The binder covers a largely helical surface of the flagellar protein FlbT from Cohaesibacter. Methionine, phenylalanine and valine side chains lie there among polar neighbors, and adjoining loops add threonines and acidic residues.

The target sequence is: MKPMRLTFKPGERLYINGAVIRFPQRTTLELLNNAEFLLESQIMQMDDTTTPLRQLYFVAQMILTSPSNATNAQDTFMHFARSLTQSVDHYSLCAGLQVVVDMMNAGKTYDAMKQIRKLYPLEESILKGSDLEWSSSSDEAAAPEADPAPVSMAGGF

The starting design, a helical minibinder of 63 residues, is: MSVTKEEIEKRLEKLPESSGKFHVKWILEKYSKAPGSNKIRRDNLIFIANFFLGQLEQEAAEQ

In silico complex, binder last:
Amino acid sequence: MKPMRLTFKPGERLYINGAVIRFPQRTTLELLNNAEFLLESQIMQMDDTTTPLRQLYFVAQMILTSPSNATNAQDTFMHFARSLTQSVDHYSLCAGLQVVVDMMNAGKTYDAMKQIRKLYPLEESILKGSDLEWSSSSDEAAAPEADPAPVSMAGGF
Amino acid sequence: MSVTKEEIEKRLEKLPESSGKFHVKWILEKYSKAPGSNKIRRDNLIFIANFFLGQLEQEAAEQ
């Protein structure tokens, strides 16, 4: 077991085992065993969920950030992932989604989120090549630009 | 559970203005613009909009 060092800027948050920890000053800590956690930089804001895979990421994130809603978020994830697999005729993306689903079924939510991120380039290429098949189609004007200062989200998610 | 766009809009109207509320409205606009023949895409948009709406409602209730 090797410790993992995490360094936080003032005001940054760590999401771990249902707790939300904010560091009022620059802090370095060591995790001495394995735990699933999310760093501030890994948090996706609702406003950033402009593609199906980012929407899946946000739902999985809710499992780690809101344990009281974890069962609902898990069910939502599985329903949404299955529906997306049915909507796409693209072998590599469907295979990647299956890996994600397997990880979620095994309770490896953090690993599943990492795998979703690895699929973003493939999703992007599909969206640019076949916009009617997968995504929000002709309106590439995204939701109003994702909050340029997510640190200004008072009350945090 | 089969939720309609109109039901989501009614529930959304009760919430204070926020970036999340605006984002749900944006998702509903995508729904309205999506071709009716792409039923799976339209269903996904309603499904995720309703999920986000539920999160916003929970946040508001915790005020």

All structures and effects described here are predictions from a structural model, plausible but untested by experiment. Each candidate carries one swap in the binder and is compared with the parent, the best design up to that point. The first parent is the starting design, which the model cannot place reliably on the target.

Binding with I48V is predicted to worsen. The swap removes a methyl group from Ile48 in the binder's third helix. Neither version has a dependable pose, so the loss cannot be traced to a contact, and the parent keeps isoleucine.

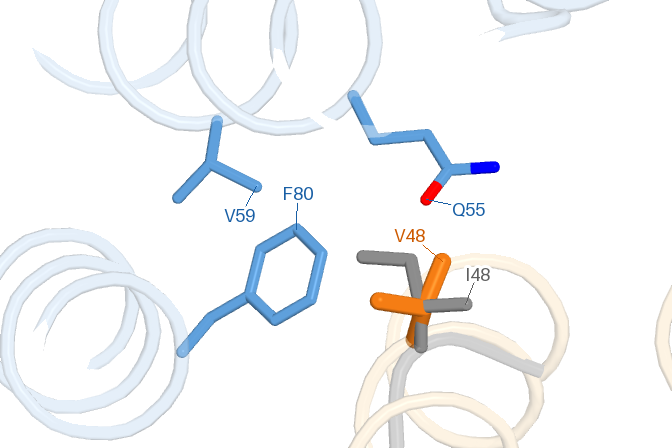
The I48V swap, with the old side chain in gray, the new one in orange, and target residues Gln55, Val59 and Phe80 in blue. In every panel, a dashed line is a polar contact in that particular model; only those that persist from model to model count as bonds in the text.

The F51Y candidate is modelled to bind less tightly than the parent. Tyrosine adds a hydroxyl to the ring of Phe51, also in the binder's third helix. Such a group is costly to bury without a partner, but the placement is too uncertain to show whether that happens here. Phenylalanine stays.

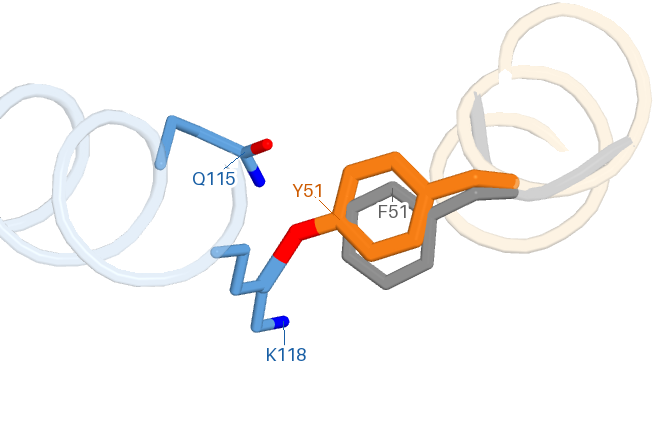
F51Y near target Gln115 and Lys118, with the old binder laid onto the new pose.

In predicted binding, the F47D candidate is impaired. A large nonpolar ring on the binder's third helix gives way to a short, charged side chain that is generally unfavorable within helices. The complex remains poorly defined, and the swap is dropped.

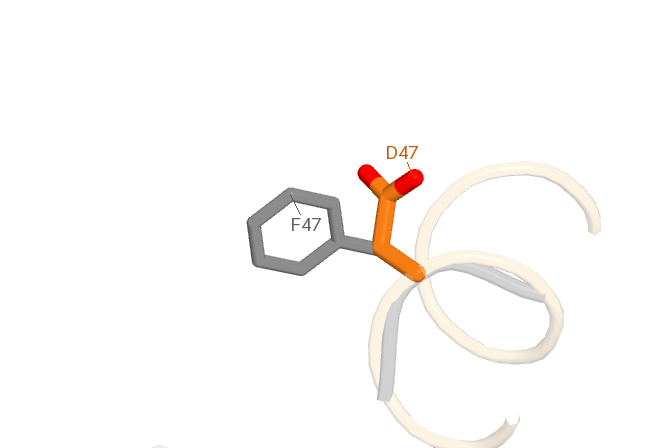
F47D, with the old binder laid onto the new pose and no target residue near enough to draw.

The R41I candidate is expected to bind the target more weakly. Isoleucine removes the positive charge and long reach of the binder's Arg41, early in the third helix. There are no trustworthy contacts to say which property matters, and arginine is retained.

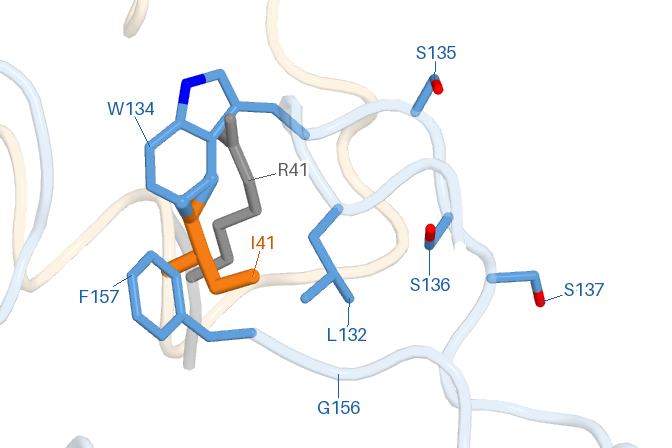
R41I with nearby target residues, including Leu132, Trp134, Ser135 and Phe157.

For H23N, the prediction is a loss of affinity. Asparagine preserves some of the hydrogen-bonding ability of His23, in the binder's second helix, but lacks its ring. Again the model settles on no arrangement that could explain the result, and the starting design remains the parent.

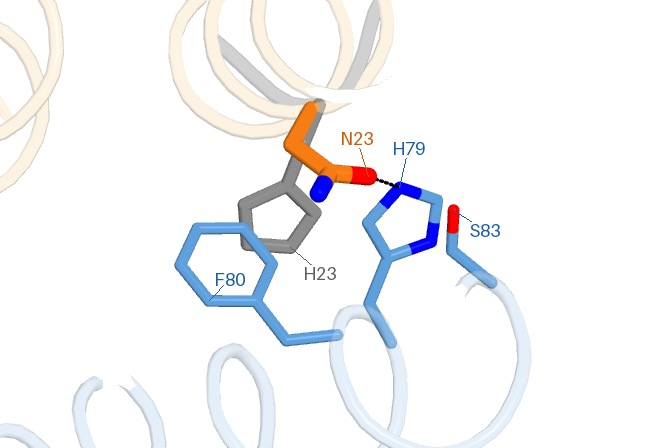
H23N near target His79, Phe80 and Ser83, with the old binder laid onto the new pose.

Relative to the parent, Q55L gives a far better predicted binder. With glutamine at this third-helix position the pose is uncertain; with leucine it is well defined, and the new side chain rests against the target's Met46 and Met62. Methionines offer a pliable, nonpolar surface, which probably suits leucine better than an amide that must shed water to lie there. This candidate becomes the parent.

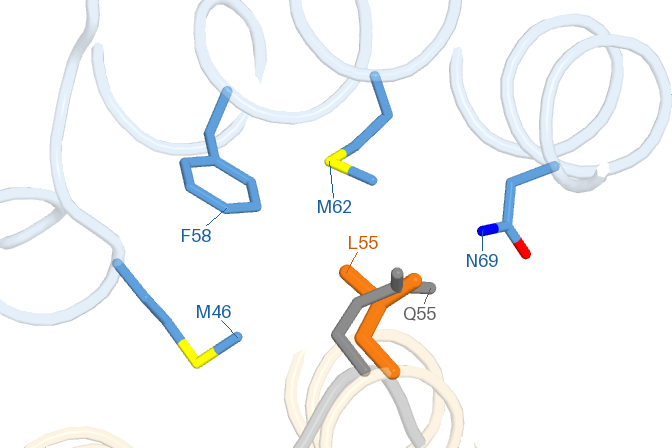
Q55L among target residues Met46, Phe58, Met62 and Asn69.

Predicted binding with H23L worsens sharply. In the parent, His23 hydrogen-bonds to the target's backbone at Met46 and Thr49 and to the Thr49 side chain, while lying against Met46 and Asp47. Leucine has similar bulk, but its side chain cannot form these bonds, which may be why the defined pose disappears. The swap is discarded.

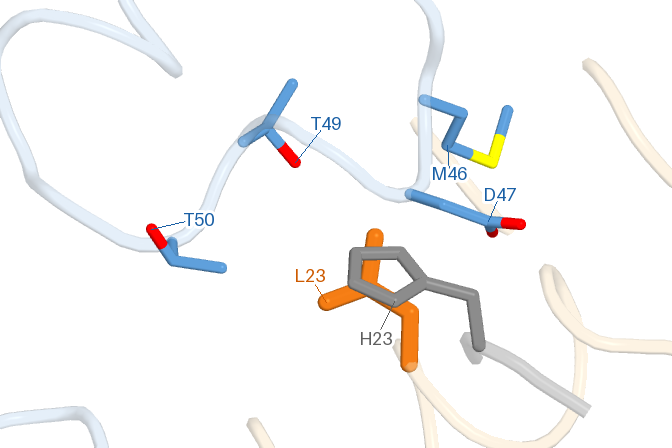
H23L beside target Met46, Asp47, Thr49 and Thr50.

The complex with the L55R candidate is computed to be much less tight than the parent's. The binder's Leu55 nestles against target Met46 and Met62, whereas the arginine version has no reliable placement. A charged group, like the earlier glutamine amide, appears ill suited to this nonpolar patch. Leucine is kept.

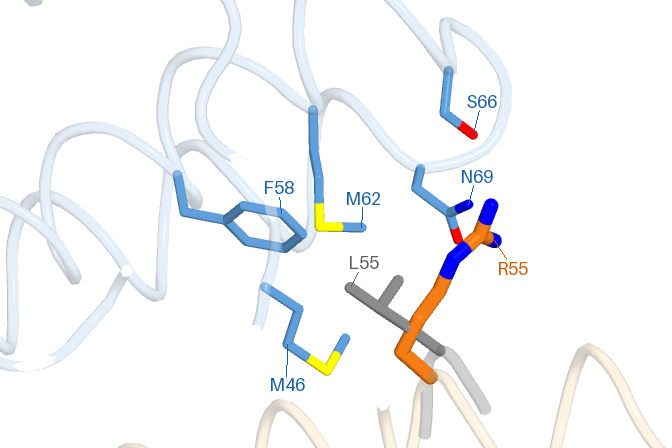
L55R with target Met46, Phe58, Met62, Ser66 and Asn69.

In modelled binding, the H23K candidate is severely impaired. Lysine can donate hydrogen bonds, yet the pose that holds histidine against target Met46, Asp47 and Thr49 is no longer secure. Polarity alone thus seems insufficient: a rigid ring presents its nitrogens at fixed positions, which a long, flexible chain is unlikely to reproduce. The parent is unchanged.

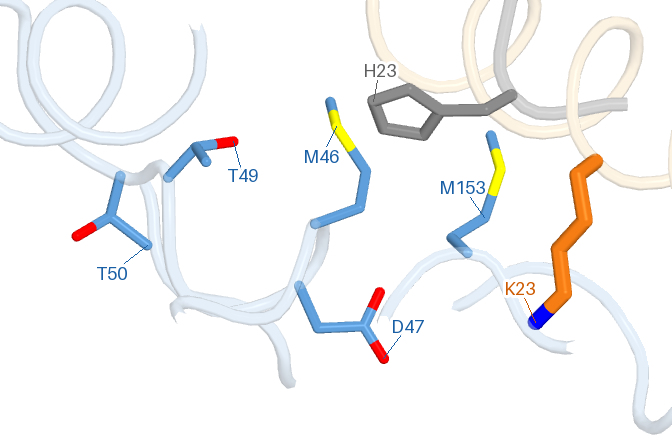
H23K with target Met46, Asp47, Thr49, Thr50 and Met153.

All told, the N44D candidate is predicted to bind more weakly. Asn44, in the binder's third helix, touches target Phe80 and hydrogen-bonds to target Ser83, and aspartate does the same. Elsewhere, however, the binder's Arg41 loses contact with target Glu133. The added negative charge may distract that arginine or be costly to bury beside an aromatic ring. Asparagine stays.

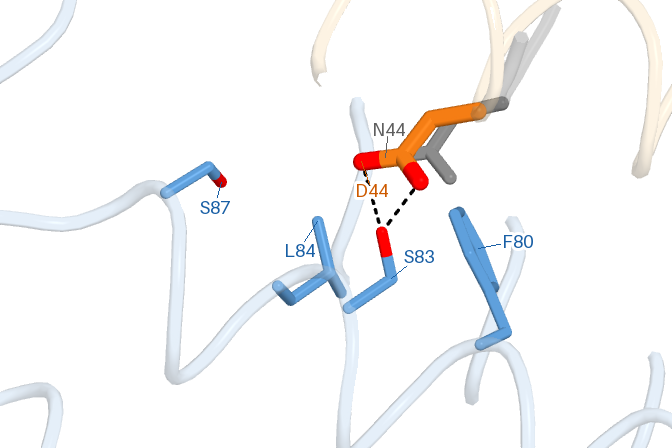
N44D next to target Phe80, Ser83, Leu84 and Ser87.

R41Y points to a large loss of predicted affinity. Like the arginine it replaces, tyrosine lies against target Glu133, and it even adds a hydrogen bond to that residue as the pose shifts. An extra bond need not be a net gain. Since isoleucine also fares poorly here, a positive charge near the glutamate is plausibly worth more, and the parent keeps it.

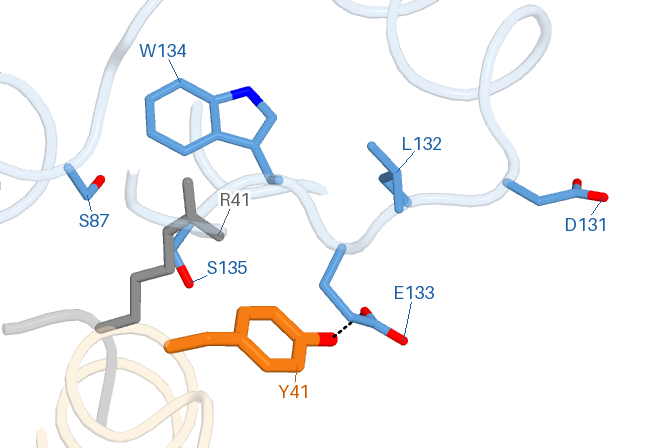
R41Y with target Ser87 and the stretch from Asp131 to Ser135.

Compared with the parent, N44M is expected to make a far poorer binder. Methionine cannot reproduce the amide's hydrogen bond to target Ser83 and needs more room beside target Phe80, and the model no longer places the binder with confidence. Together with the aspartate result, this suggests a site for a compact, polar, uncharged side chain. The swap is not adopted.

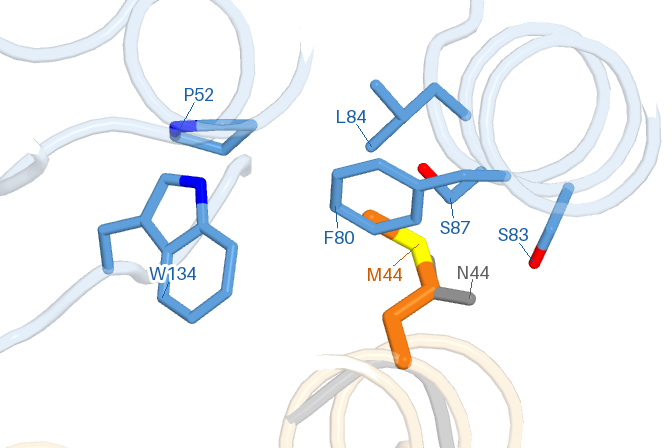
N44M laid onto the earlier design's pose, with target residues including Phe80, Ser83, Leu84 and Ser87.

Binding with F51M is computed to worsen greatly. The ring of the binder's Phe51 fits against target Val59, Met62, Ala73 and Thr76; with methionine, the pose becomes uncertain. Both residues are hydrophobic, so the broad, flat shape probably matters, and the earlier tyrosine result suggests that the ring is best left without a hydroxyl. Phenylalanine remains.

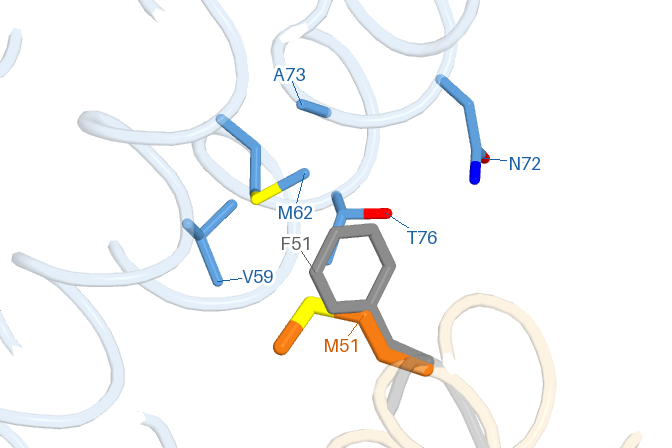
F51M laid onto the earlier design's pose, among target Val59, Met62, Asn72, Ala73 and Thr76.

The F22K candidate is predicted to bind more tightly than the parent. Neither phenylalanine nor lysine makes a lasting target contact from this position in the binder's second helix, although the pose shifts. Direct contacts therefore do not explain the gain; lysine may simply be better suited to a site left in water. F22K is carried forward, making Q55L/F22K the parent.

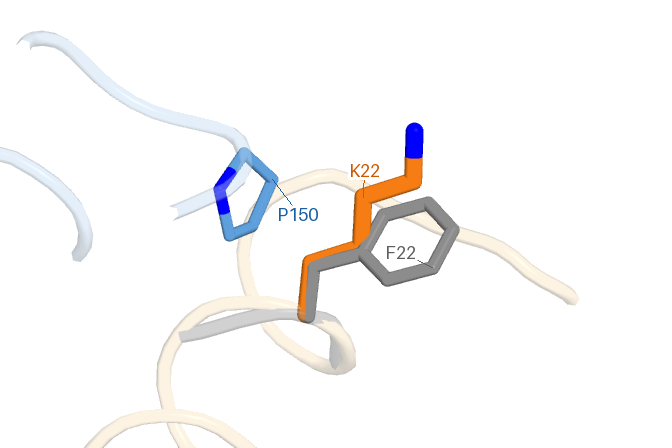
F22K near target Pro150, with the old binder laid onto the new pose.

In predicted binding, the S32D candidate is essentially unchanged. Position 32, also in the binder's second helix, has no persistent contact with the target as either serine or aspartate. The pose moves, and a salt bridge between binder Arg41 and target Glu133 is lost without evident net cost, so that pairing may not be indispensable. The parent retains serine.

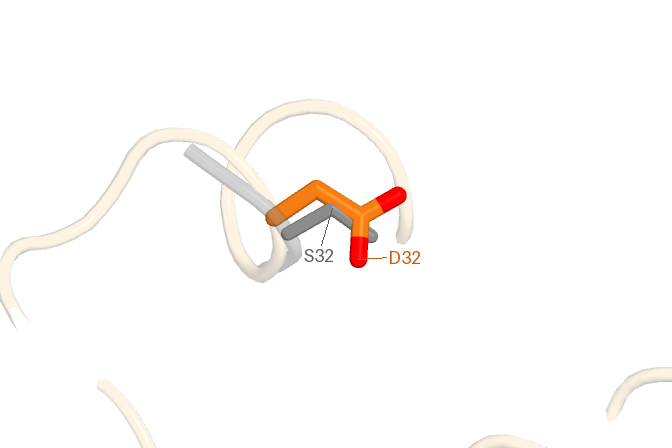
S32D, with no target residue close enough to be shown.

Applied to the Q55L/F22K parent, H23L is expected to weaken binding greatly. Histidine here lies against target Met46, Asp47 and Thr49 and keeps its hydrogen bonds to Met46 and Thr49. The leucine candidate has no settled pose, so the neighboring lysine evidently does not compensate for the missing ring. Histidine is kept.

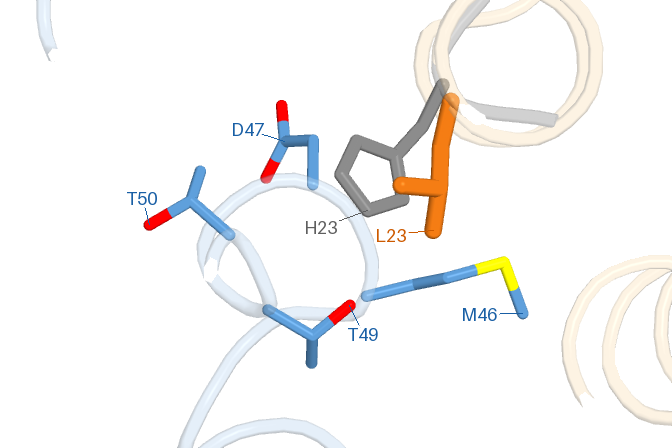
H23L laid onto the earlier design's pose, beside target Met46, Asp47, Thr49 and Thr50.

For F47L, the prediction is a gain in affinity. Leucine touches the same target residues as phenylalanine, namely Thr76, His79 and Phe80, but the pose shifts and contacts appear farther along the third helix. Binder Phe51 reaches target Asn72, binder Leu55 meets target Asn69, and binder Gln58 hydrogen-bonds to target Ser68. The smaller nonpolar side chain may let the whole helix seat more closely. Q55L/F22K/F47L becomes the parent.

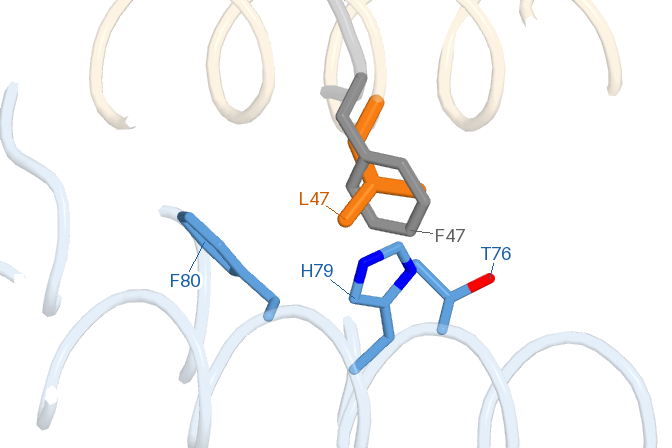
F47L against target Thr76, His79 and Phe80.

Relative to this parent, L47S yields a poorer binder in the model. Where leucine covers target Thr76, His79 and Phe80, serine only grazes His79. The pose shifts, separating binder Leu55 from target Asn69 and breaking the bond from binder Gln58 to target Ser68. As aspartate is also unfavorable here, the position seems to need moderate nonpolar bulk. Leucine stays.

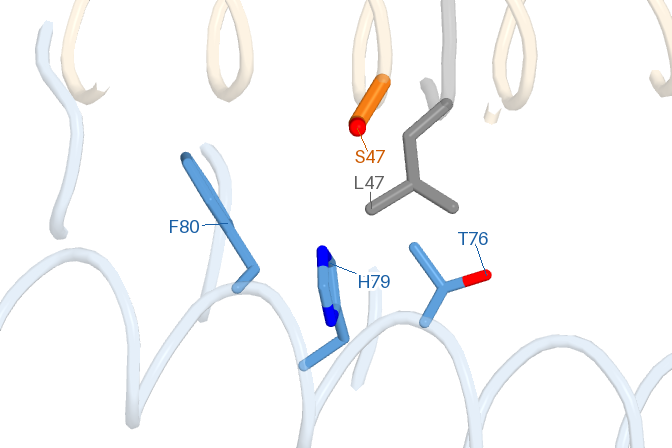
L47S with target Thr76, His79 and Phe80.

Binding with H23L, now in the Q55L/F22K/F47L parent, is predicted to worsen markedly. Histidine again supplies hydrogen bonds to target Met46 and Thr49 and packing against Met46 and Asp47, and leucine again leaves the placement in doubt. The added contacts along the third helix apparently cannot replace this polar anchor, and the swap is rejected.

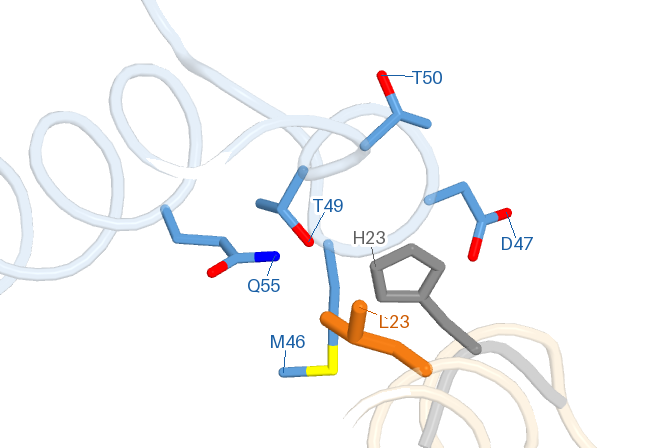
H23L with target Met46, Asp47, Thr49, Thr50 and Gln55.

The best design of the series is Q55L/F22K/F47L, which has a confidently modelled interface and is predicted to bind far better than the starting design.

Its sequence is: MSVTKEEIEKRLEKLPESSGKKHVKWILEKYSKAPGSNKIRRDNLILIANFFLGLLEQEAAEQ

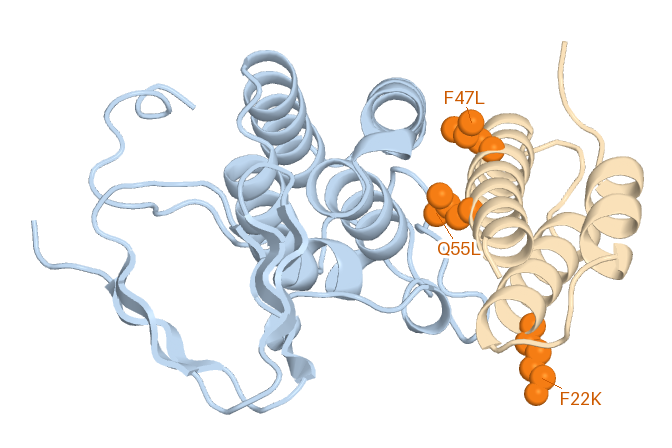
The whole final complex, with the target in pale blue, the binder in pale orange, and side chains that differ from the start as orange spheres.

Against this target, the predictions favor a binder whose third helix presents a well-fitted nonpolar face. Leucine at position 55 covers target Met46, Phe58 and Met62, and phenylalanine at 51 lies against target Val59, Met62 and Ala73. At position 47, beside target Thr76, His79 and Phe80, leucine is preferred to a larger ring or a small polar group, and at 48 isoleucine is preferred to valine. The binder's Phe52 and Leu56 add packing around target Met46, although no swap tests them.

Around that face, the predictions favor specific polar residues: histidine at 23 for the target's backbone at Met46 and Thr49, asparagine at 44 for target Ser83, and arginine at 41 near target Glu133. The binder's Lys30, also untested, forms a salt bridge with target Asp131, and away from direct contact lysine is preferred to phenylalanine at 22. The changes to avoid are polar or charged side chains at 47 and 55, methionine or tyrosine at 51, an acid or a long nonpolar chain at 44, uncharged bulk at 41, and replacement of His23, which lowers predicted binding in every parent in which it is tried.